# Sequence edits in a minibinder against UPF0310 protein SAMN05444679_12085

The target was UPF0310 protein SAMN05444679_12085 from Pseudomonadota, or possibly one domain of it.

Target sequence: MNRRNWIAIASAEHARRGRDHAGLGFMQVGHGKLAPLRRLAPGDRVAYYAPATVLHGTDKLQSFVSIGVVQKGEPYEADMGGGFVAWRRDVGYVAAQEAPILPLIDHLDFVEDPKRWGYKLRFGLLEVSDHDIHLIAGAMNASIRALDL

Starting binder sequence: SEEEKEILDEIFDIADELAPYSPELADEFEDIAYAFIYGEDSLEKIKEKLEKLKEKKMPVMKKYLGNY

Modelled complex:
Amino acid sequence: MNRRNWIAIASAEHARRGRDHAGLGFMQVGHGKLAPLRRLAPGDRVAYYAPATVLHGTDKLQSFVSIGVVQKGEPYEADMGGGFVAWRRDVGYVAAQEAPILPLIDHLDFVEDPKRWGYKLRFGLLEVSDHDIHLIAGAMNASIRALDL
Amino acid sequence: SEEEKEILDEIFDIADELAPYSPELADEFEDIAYAFIYGEDSLEKIKEKLEKLKEKKMPVMKKYLGNY
Repeated sequence: MNRRNWIAIASAEHARRGRDHAGLGFMQVGHGKLAPLRRLAPGDRVAYYAPATVLHGTDKLQSFVSIGVVQKGEPYEADMGGGFVAWRRDVGYVAAQEAPILPLIDHLDFVEDPKRWGYKLRFGLLEVSDHDIHLIAGAMNASIRALDL
Repeated sequence: SEEEKEILDEIFDIADELAPYSPELADEFEDIAYAFIYGEDSLEKIKEKLEKLKEKKMPVMKKYLGNY
């Protein structure tokens, strides 16, 4: 069946931690919510967009920082300390270069209004077309074969 | 819809203004938006939650943001 494609949103610090995790990488979305993770299936592609370097940061990083494939398994809880539990899924991140979104804005299908291009990126998780994930992968120099595209 | 965009814009604007003063309260507002976005709550439910949170936290919001 057709695999789906997603943009996930987090600060670069948070997304890079999931990307650079020892062993298998992981993803969290929407403040560690379960519901959005249940929309994903193994084999789906995920690219992480980071508006800023840190949560609530003032810099305009505005870049894709990782891209990978959702791995087998169900969402699971992870203890973040202080009694806070966040839900995760494992992701097989591929070799890629971080890449700014601004050169892509006029070509991305999900952007309905270029003047408000960031609107949907506040949602934490966004399904995107095959065209969009190819464009993002290309900008990041990510292997098309590794993403099964 | 235009109404959905207006409500979500308000929530995210409030969260952005609060973040320098109370990241925790900013997250509380964002969670209201996520509940709608992720299909847990209706638009009408999040409108109700938004107004109740503003009322409950009015002293804190007034302290940080002025009349809100």

All structures and effects of edits described here were computed by prediction, and none was measured.

## Glu4Lys + Ile37Leu

Ile37, in the binder's second helix, packed against the target's Phe123, while Glu4 in the first helix had no regular partner. The edits were predicted to be harmful, and the starting sequence remained the working design. No dependable binding mode emerged. Leucine's different branching may have suited Phe123 less well, although the charge reversal could also have contributed.

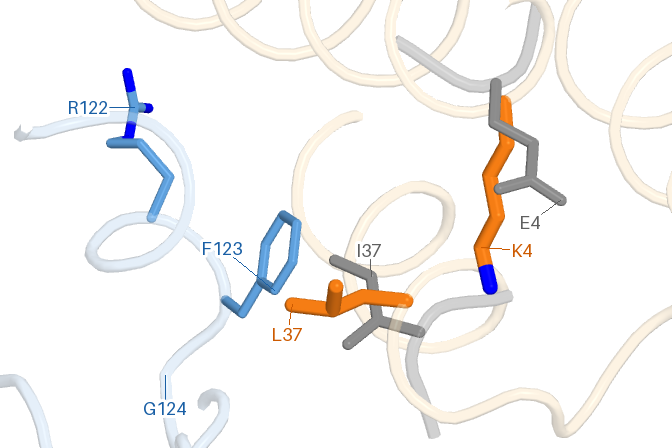
Ile37Leu and Glu4Lys, overlaid on the earlier pose, with old side chains gray, new ones orange and target residues Arg122, Phe123 and Gly124 blue. These views use one predicted model apiece and draw its polar contacts as dashes; some don't hold up in repeat predictions, and the text doesn't count them.

## Lys5Tyr + Tyr38Trp + Asp41Glu

Binder Lys5 lay against target Tyr119. Binder Tyr38 rested on target Gly30, Lys33 and Pro36 and hydrogen-bonded to the Phe123 backbone, whereas loop residue Asp41 made no stable contact. This design ranked lower and was dropped. Its placement was too uncertain to show how the larger side chains fitted.

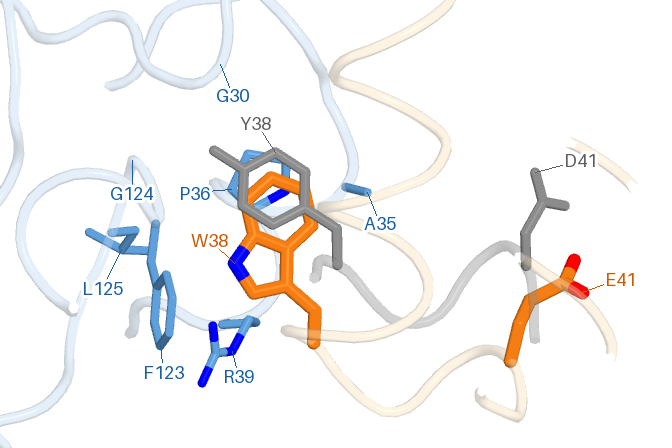
Tyr38Trp and Asp41Glu near target Gly30, Pro36, Arg39 and Phe123.

## Tyr38Trp + Asp41Glu

Here the binder kept Lys5, while the ring beside target Pro36 was enlarged and the non-contacting Asp41 lengthened. Binding was predicted to weaken greatly, again without a reliable pose. Lys5Tyr was thus not needed for a loss, but the other edits could not be separated.

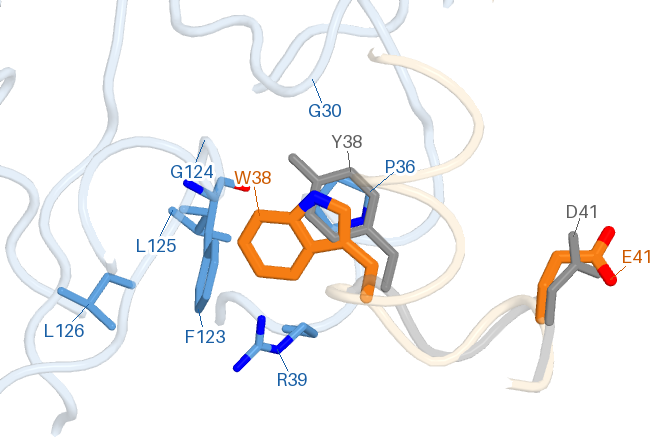
Tyr38Trp and Asp41Glu, overlaid on the earlier pose, with target Gly30, Pro36 and Phe123.

## Pro23Leu + Ile37Val + Tyr38Ile

In the binder's second helix, Pro23 only grazed target His56, while Ile37 and Tyr38 both engaged target Phe123. The modelled interface deteriorated sharply, and the binder could not be placed with confidence. Valine shortened a packing side chain and isoleucine lacked tyrosine's ring and hydroxyl, so poorer coverage around Phe123 was a plausible cause.

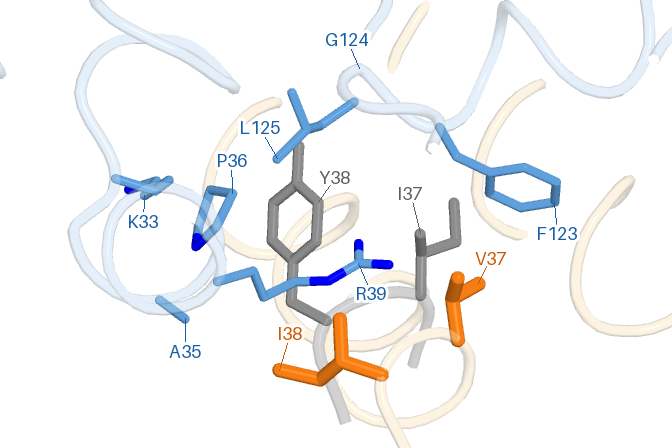
Tyr38Ile and Ile37Val near target Lys33, Pro36 and Phe123.

## Lys5Tyr + Lys57Tyr

Tyrosine replaced binder Lys5, which touched target Tyr119, and Lys57, which had no lasting target contact from the third helix. The design was predicted to bind more weakly and was set aside. With its pose unresolved, the contacts offered no explanation.

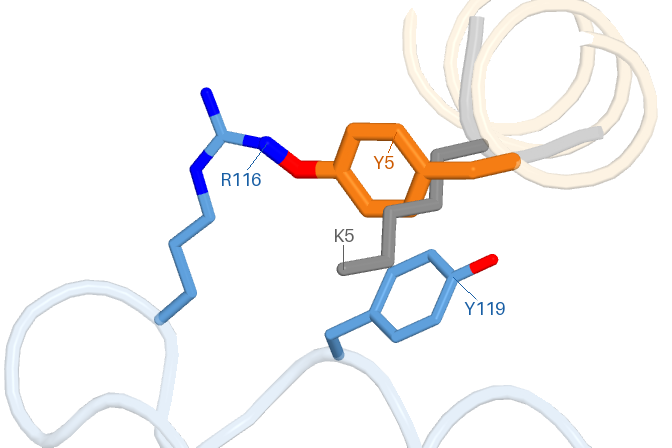
Lys5Tyr beside target Arg116 and Tyr119.

## Asp31Lys + Tyr34Glu + Lys54Ile

Binder Asp31 hydrogen-bonded to target His31 and formed a salt bridge with target Lys33. Binder Tyr34 covered target Gly30 and His31, and Lys54 had no consistent partner. The combination was predicted to be very harmful. No convincing complex was obtained, perhaps because a lysine now faced Lys33 and an aromatic packing surface had given way to a charge.

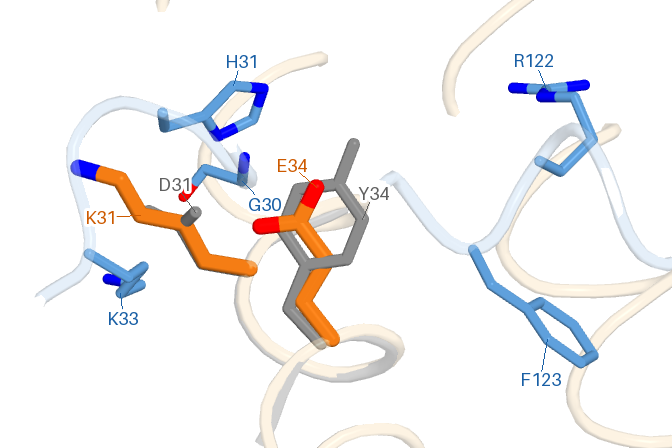
Tyr34Glu and Asp31Lys, overlaid on the earlier pose, with target Gly30, His31 and Lys33.

## Leu53Ala

Leu53, in the binder's third helix, made no sustained contact with the target. Trimming it to alanine was predicted to strengthen binding, and this became the working design. Ala53 did not engage the target either, but binder Asp31 gained packing against target Lys33, and binder Tyr34 against target Phe123. The smaller residue may have let the helices settle differently.

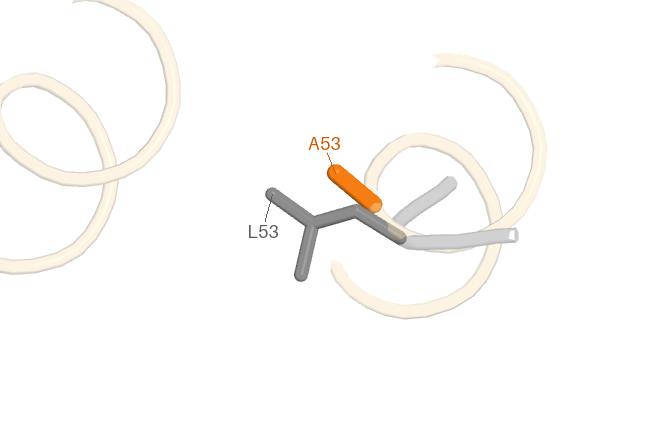
Leu53Ala, with no target residue near enough to be drawn.

## Lys5Tyr + Tyr38Trp

In the working design, binder Lys5 touched target Tyr119 and lay near the like-charged Arg116. Binder Tyr38 still met target Gly30, Lys33, Pro36 and the Phe123 backbone. The pair of edits ranked lower and was not retained. Tyr5 preserved the packing on Tyr119 and Trp38 kept the tyrosine's partners, but binder Asp31 lost its packing on Lys33, possibly reflecting a small shift of the second helix.

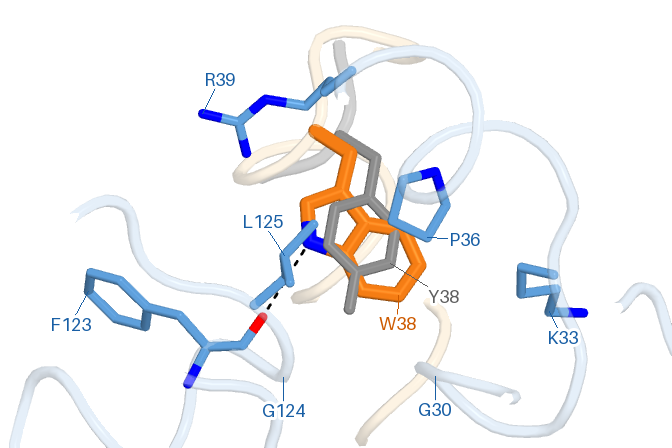
Tyr38Trp with target Gly30, Lys33, Pro36 and Phe123.

## Lys5Tyr

This edit alone removed the binder's positive charge near target Arg116 and offered a ring to Lys5's packing partner, Tyr119. Weaker binding was predicted. Tyr5 packed on Tyr119, but the salt bridge from binder Asp9 to Arg116 disappeared. With aspartate one helical turn away, that loss may have outweighed any relief of repulsion.

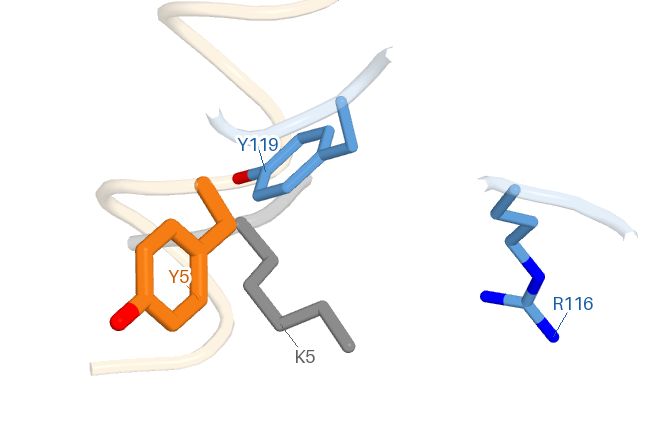
Lys5Tyr next to target Arg116 and Tyr119.

## Ile37Phe

Binder Ile37, which packed on target Phe123, was exchanged for an aromatic residue. The design ranked far lower, with no trustworthy pose. Since the edit stood alone, hydrophobicity was evidently not sufficient here, and the site probably favored isoleucine's particular size and shape.

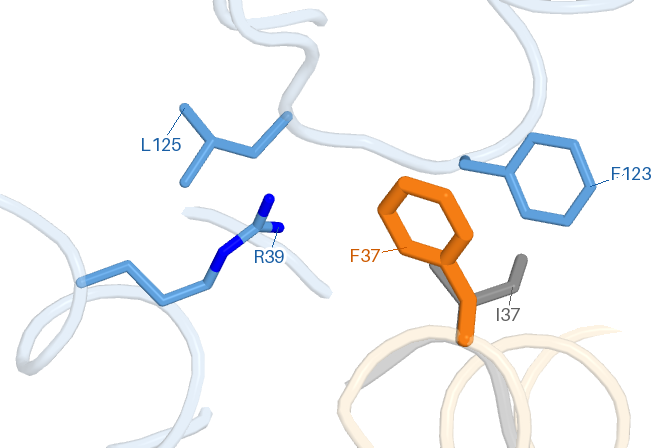
Ile37Phe near target Arg39, Phe123 and Leu125.

## Asp27Arg + Tyr34Leu + Glu40Asp

Binder Asp27 packed on target His31 and hydrogen-bonded to His56. Binder Tyr34 spanned target Gly30, His31, Lys33 and Phe123, and Glu40 in the binder's loop touched target Ala35. A large loss of affinity was predicted, and the binder's position became uncertain. Arginine was probably ill suited to this basic surface, and leucine may have covered less of it than tyrosine, though neither edit was isolated.

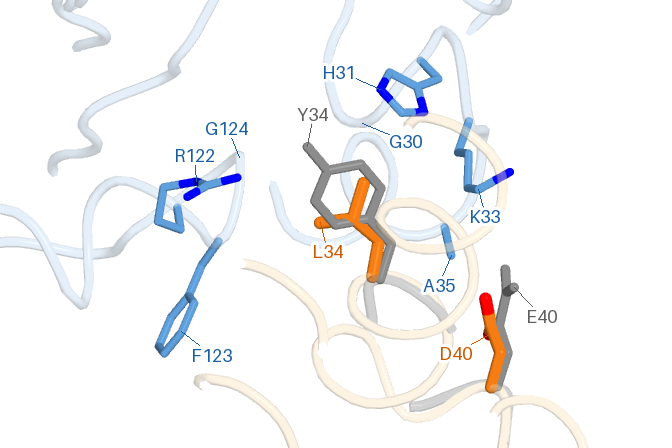
Tyr34Leu and Glu40Asp, overlaid on the earlier pose, with target Gly30, His31, Ala35 and Phe123.

## Phe12Ile + Glu30Met + Ile37Leu

Binder Phe12 packed on target Arg122 and Phe123, the latter shared with binder Ile37. Binder Glu30 hydrogen-bonded to and packed on target His31 and formed a salt bridge with Arg122. The modelled interface deteriorated severely, leaving no well-defined arrangement. Removing both the ring and the countercharge around Arg122 was a likely cause, although Ile37Leu may have added to it.

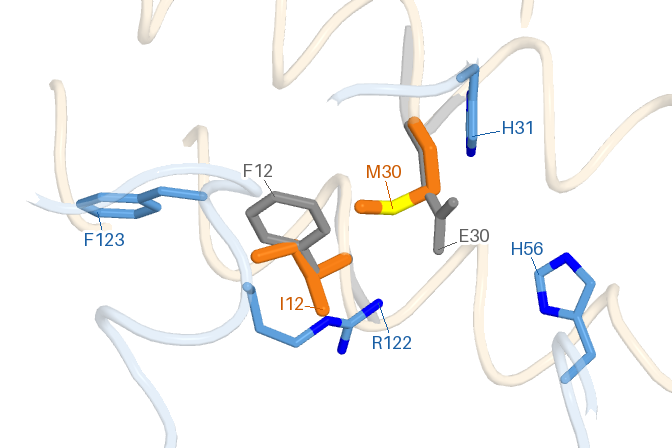
Glu30Met and Phe12Ile, overlaid on the earlier pose, with target His31, Arg122 and Phe123.

## Lys5Phe + Glu6Lys + Ala53Leu

Of these binder residues, only Lys5 regularly met the target, at Tyr119 and near Arg116. The edit at position 53 restored the original leucine. The design was predicted to bind much more weakly and yielded no reliable pose. Undoing Leu53Ala probably contributed, as might the move from negative to positive charge at position 6.

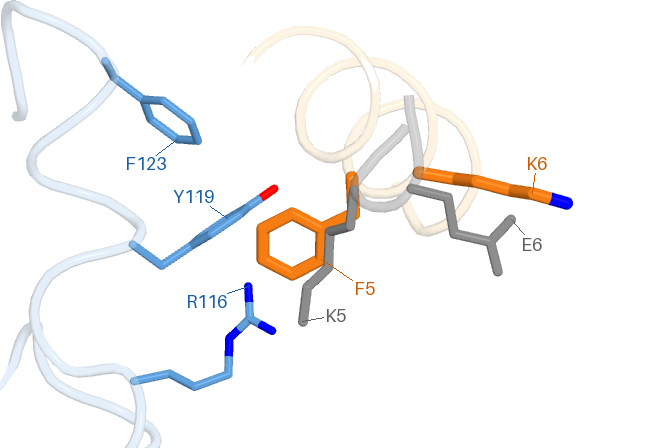
Lys5Phe and Glu6Lys near target Arg116, Tyr119 and Phe123.

## Tyr38Trp

Binder Tyr38, seated on target Gly30, Lys33 and Pro36 and bonded to the Phe123 backbone, was replaced on its own. The edit was predicted to be harmful, so tyrosine stayed. Trp38 kept the same partners, including the hydrogen bond, and the contacts therefore did not explain the loss. The larger ring may simply have fitted less well.

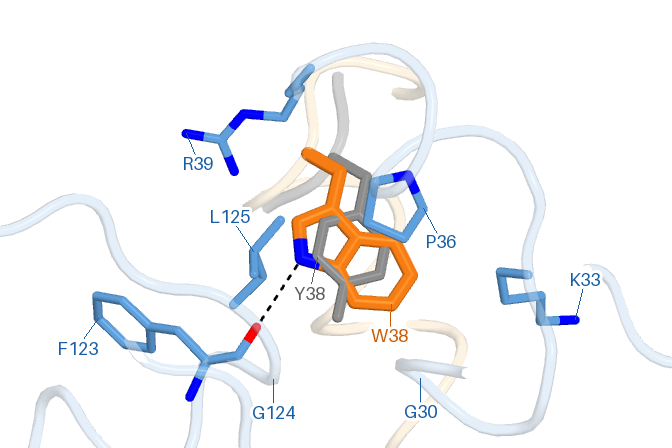
Tyr38Trp among target Gly30, Lys33, Pro36 and Phe123.

## Lys5Tyr + Asp9Met + Leu65Ala

Binder Lys5 touched target Tyr119 near Arg116, with which binder Asp9 formed a salt bridge. Leu65, in the third helix, had no steady target partner. The modelled interface improved greatly, and the edits entered the working design.

Tyr5 now packed on both Arg116 and Tyr119, and Met9 on Tyr119. Binder Leu8 also reached Tyr119, and binder Glu2 took over the salt bridge to Arg116, while binder Glu40 lost contact with target Ala35. Lys5Tyr alone had been unfavorable, so it may have needed a nonpolar neighbor to form a continuous patch over Tyr119. A contribution from Ala65, which remained out of contact, could not be excluded.

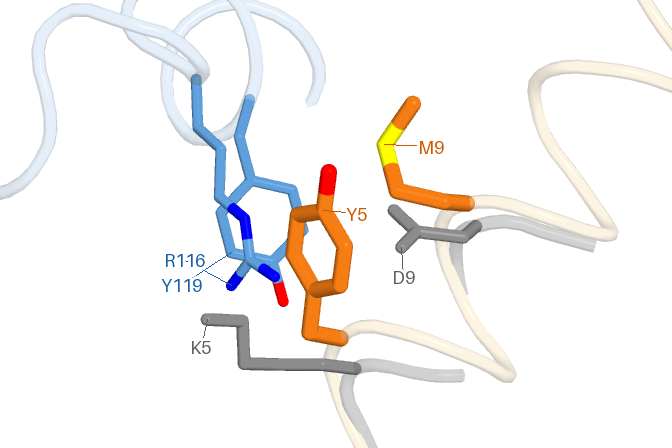
Lys5Tyr and Asp9Met with target Arg116 and Tyr119.

## Phe36Tyr + Met58Ile

Neither Phe36, in the binder's second helix, nor Met58, in its third, persistently touched the target. Together the edits were predicted to be helpful, and both were carried forward. The new residues also lay outside the interface, but binder Phe12 showed packing on target Phe123 that the preceding working design had lacked. An indirect adjustment of the helices was plausible, with neither edit identifiable as the cause.

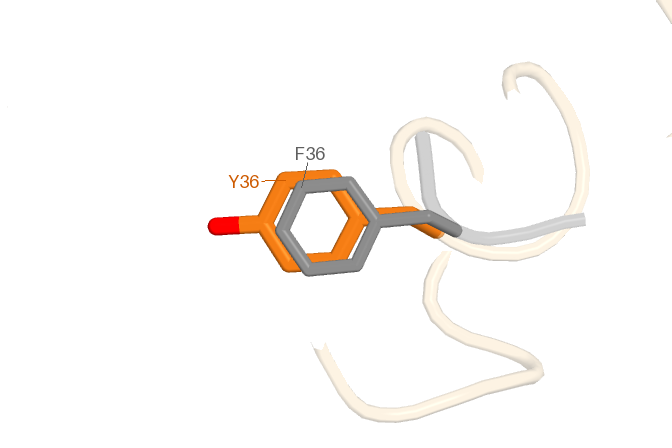
Phe36Tyr, with no target residue within the close-up.

## Met9Glu + Glu30Tyr + Tyr38Trp

Binder Met9 packed on target Tyr119, and binder Glu30 linked target His31 and Arg122. Binder Tyr38 met target Gly30, Pro36 and the Phe123 backbone. This design ranked far lower and was discarded, with no credible pose to inspect. It put a charge into the nonpolar patch, removed a countercharge from Arg122 and repeated the unfavorable Tyr38Trp, any of which could have contributed.

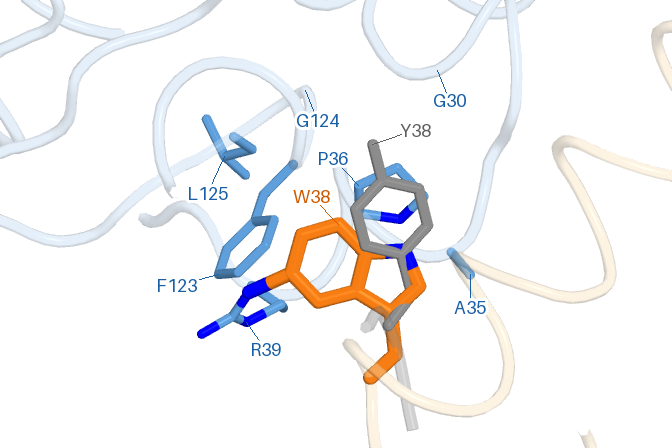
Tyr38Trp near target Gly30, Pro36, Arg39 and Phe123.

## The final design and the target's preferences

The best design carried Lys5Tyr + Asp9Met + Phe36Tyr + Leu53Ala + Met58Ile + Leu65Ala. It ranked far above the start, with a confidently predicted interface.

Final binder sequence: SEEEYEILMEIFDIADELAPYSPELADEFEDIAYAYIYGEDSLEKIKEKLEKAKEKKIPVMKKYAGNY

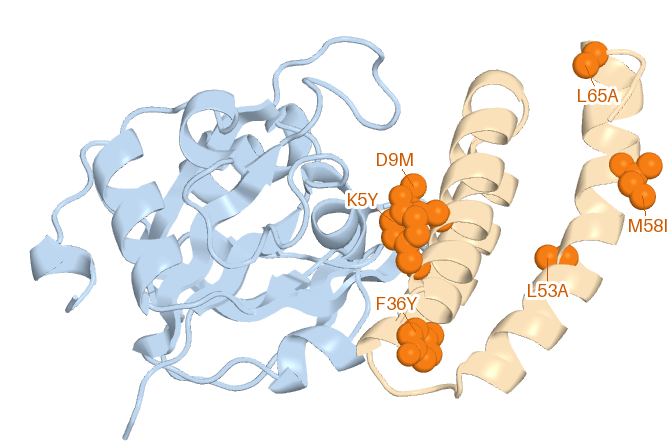
The whole final complex, with the target pale blue, the binder pale orange and side chains differing from the start as orange spheres.

The predictions favored a binder that covered the target's exposed aromatic rings. Binder Tyr5, Leu8 and Met9 lay over target Tyr119, while binder Leu8, Phe12, Tyr34 and Ile37 surrounded target Phe123. Binder Tyr38 added packing on target Gly30 and Pro36 and a hydrogen bond to the Phe123 backbone.

Around this core, the favored side chains were acidic. Binder Glu2 paired with target Arg116, Asp16 and Glu30 with target Arg122, and Asp31 with target Lys33. Binder Asp27, Glu30 and Asp31 also supplied hydrogen bonds to target His56 or His31.

The predictions argued against larger rings at binder positions 37 and 38, and against Tyr5 without its accompanying edits. Designs that replaced the acids at 27, 30 or 31, or the rings at 12 or 34, all ranked far lower, although each carried several edits. Away from the interface, alanine was favored over leucine at binder position 53, suggesting that the fit also depended on the packing behind the contact helices.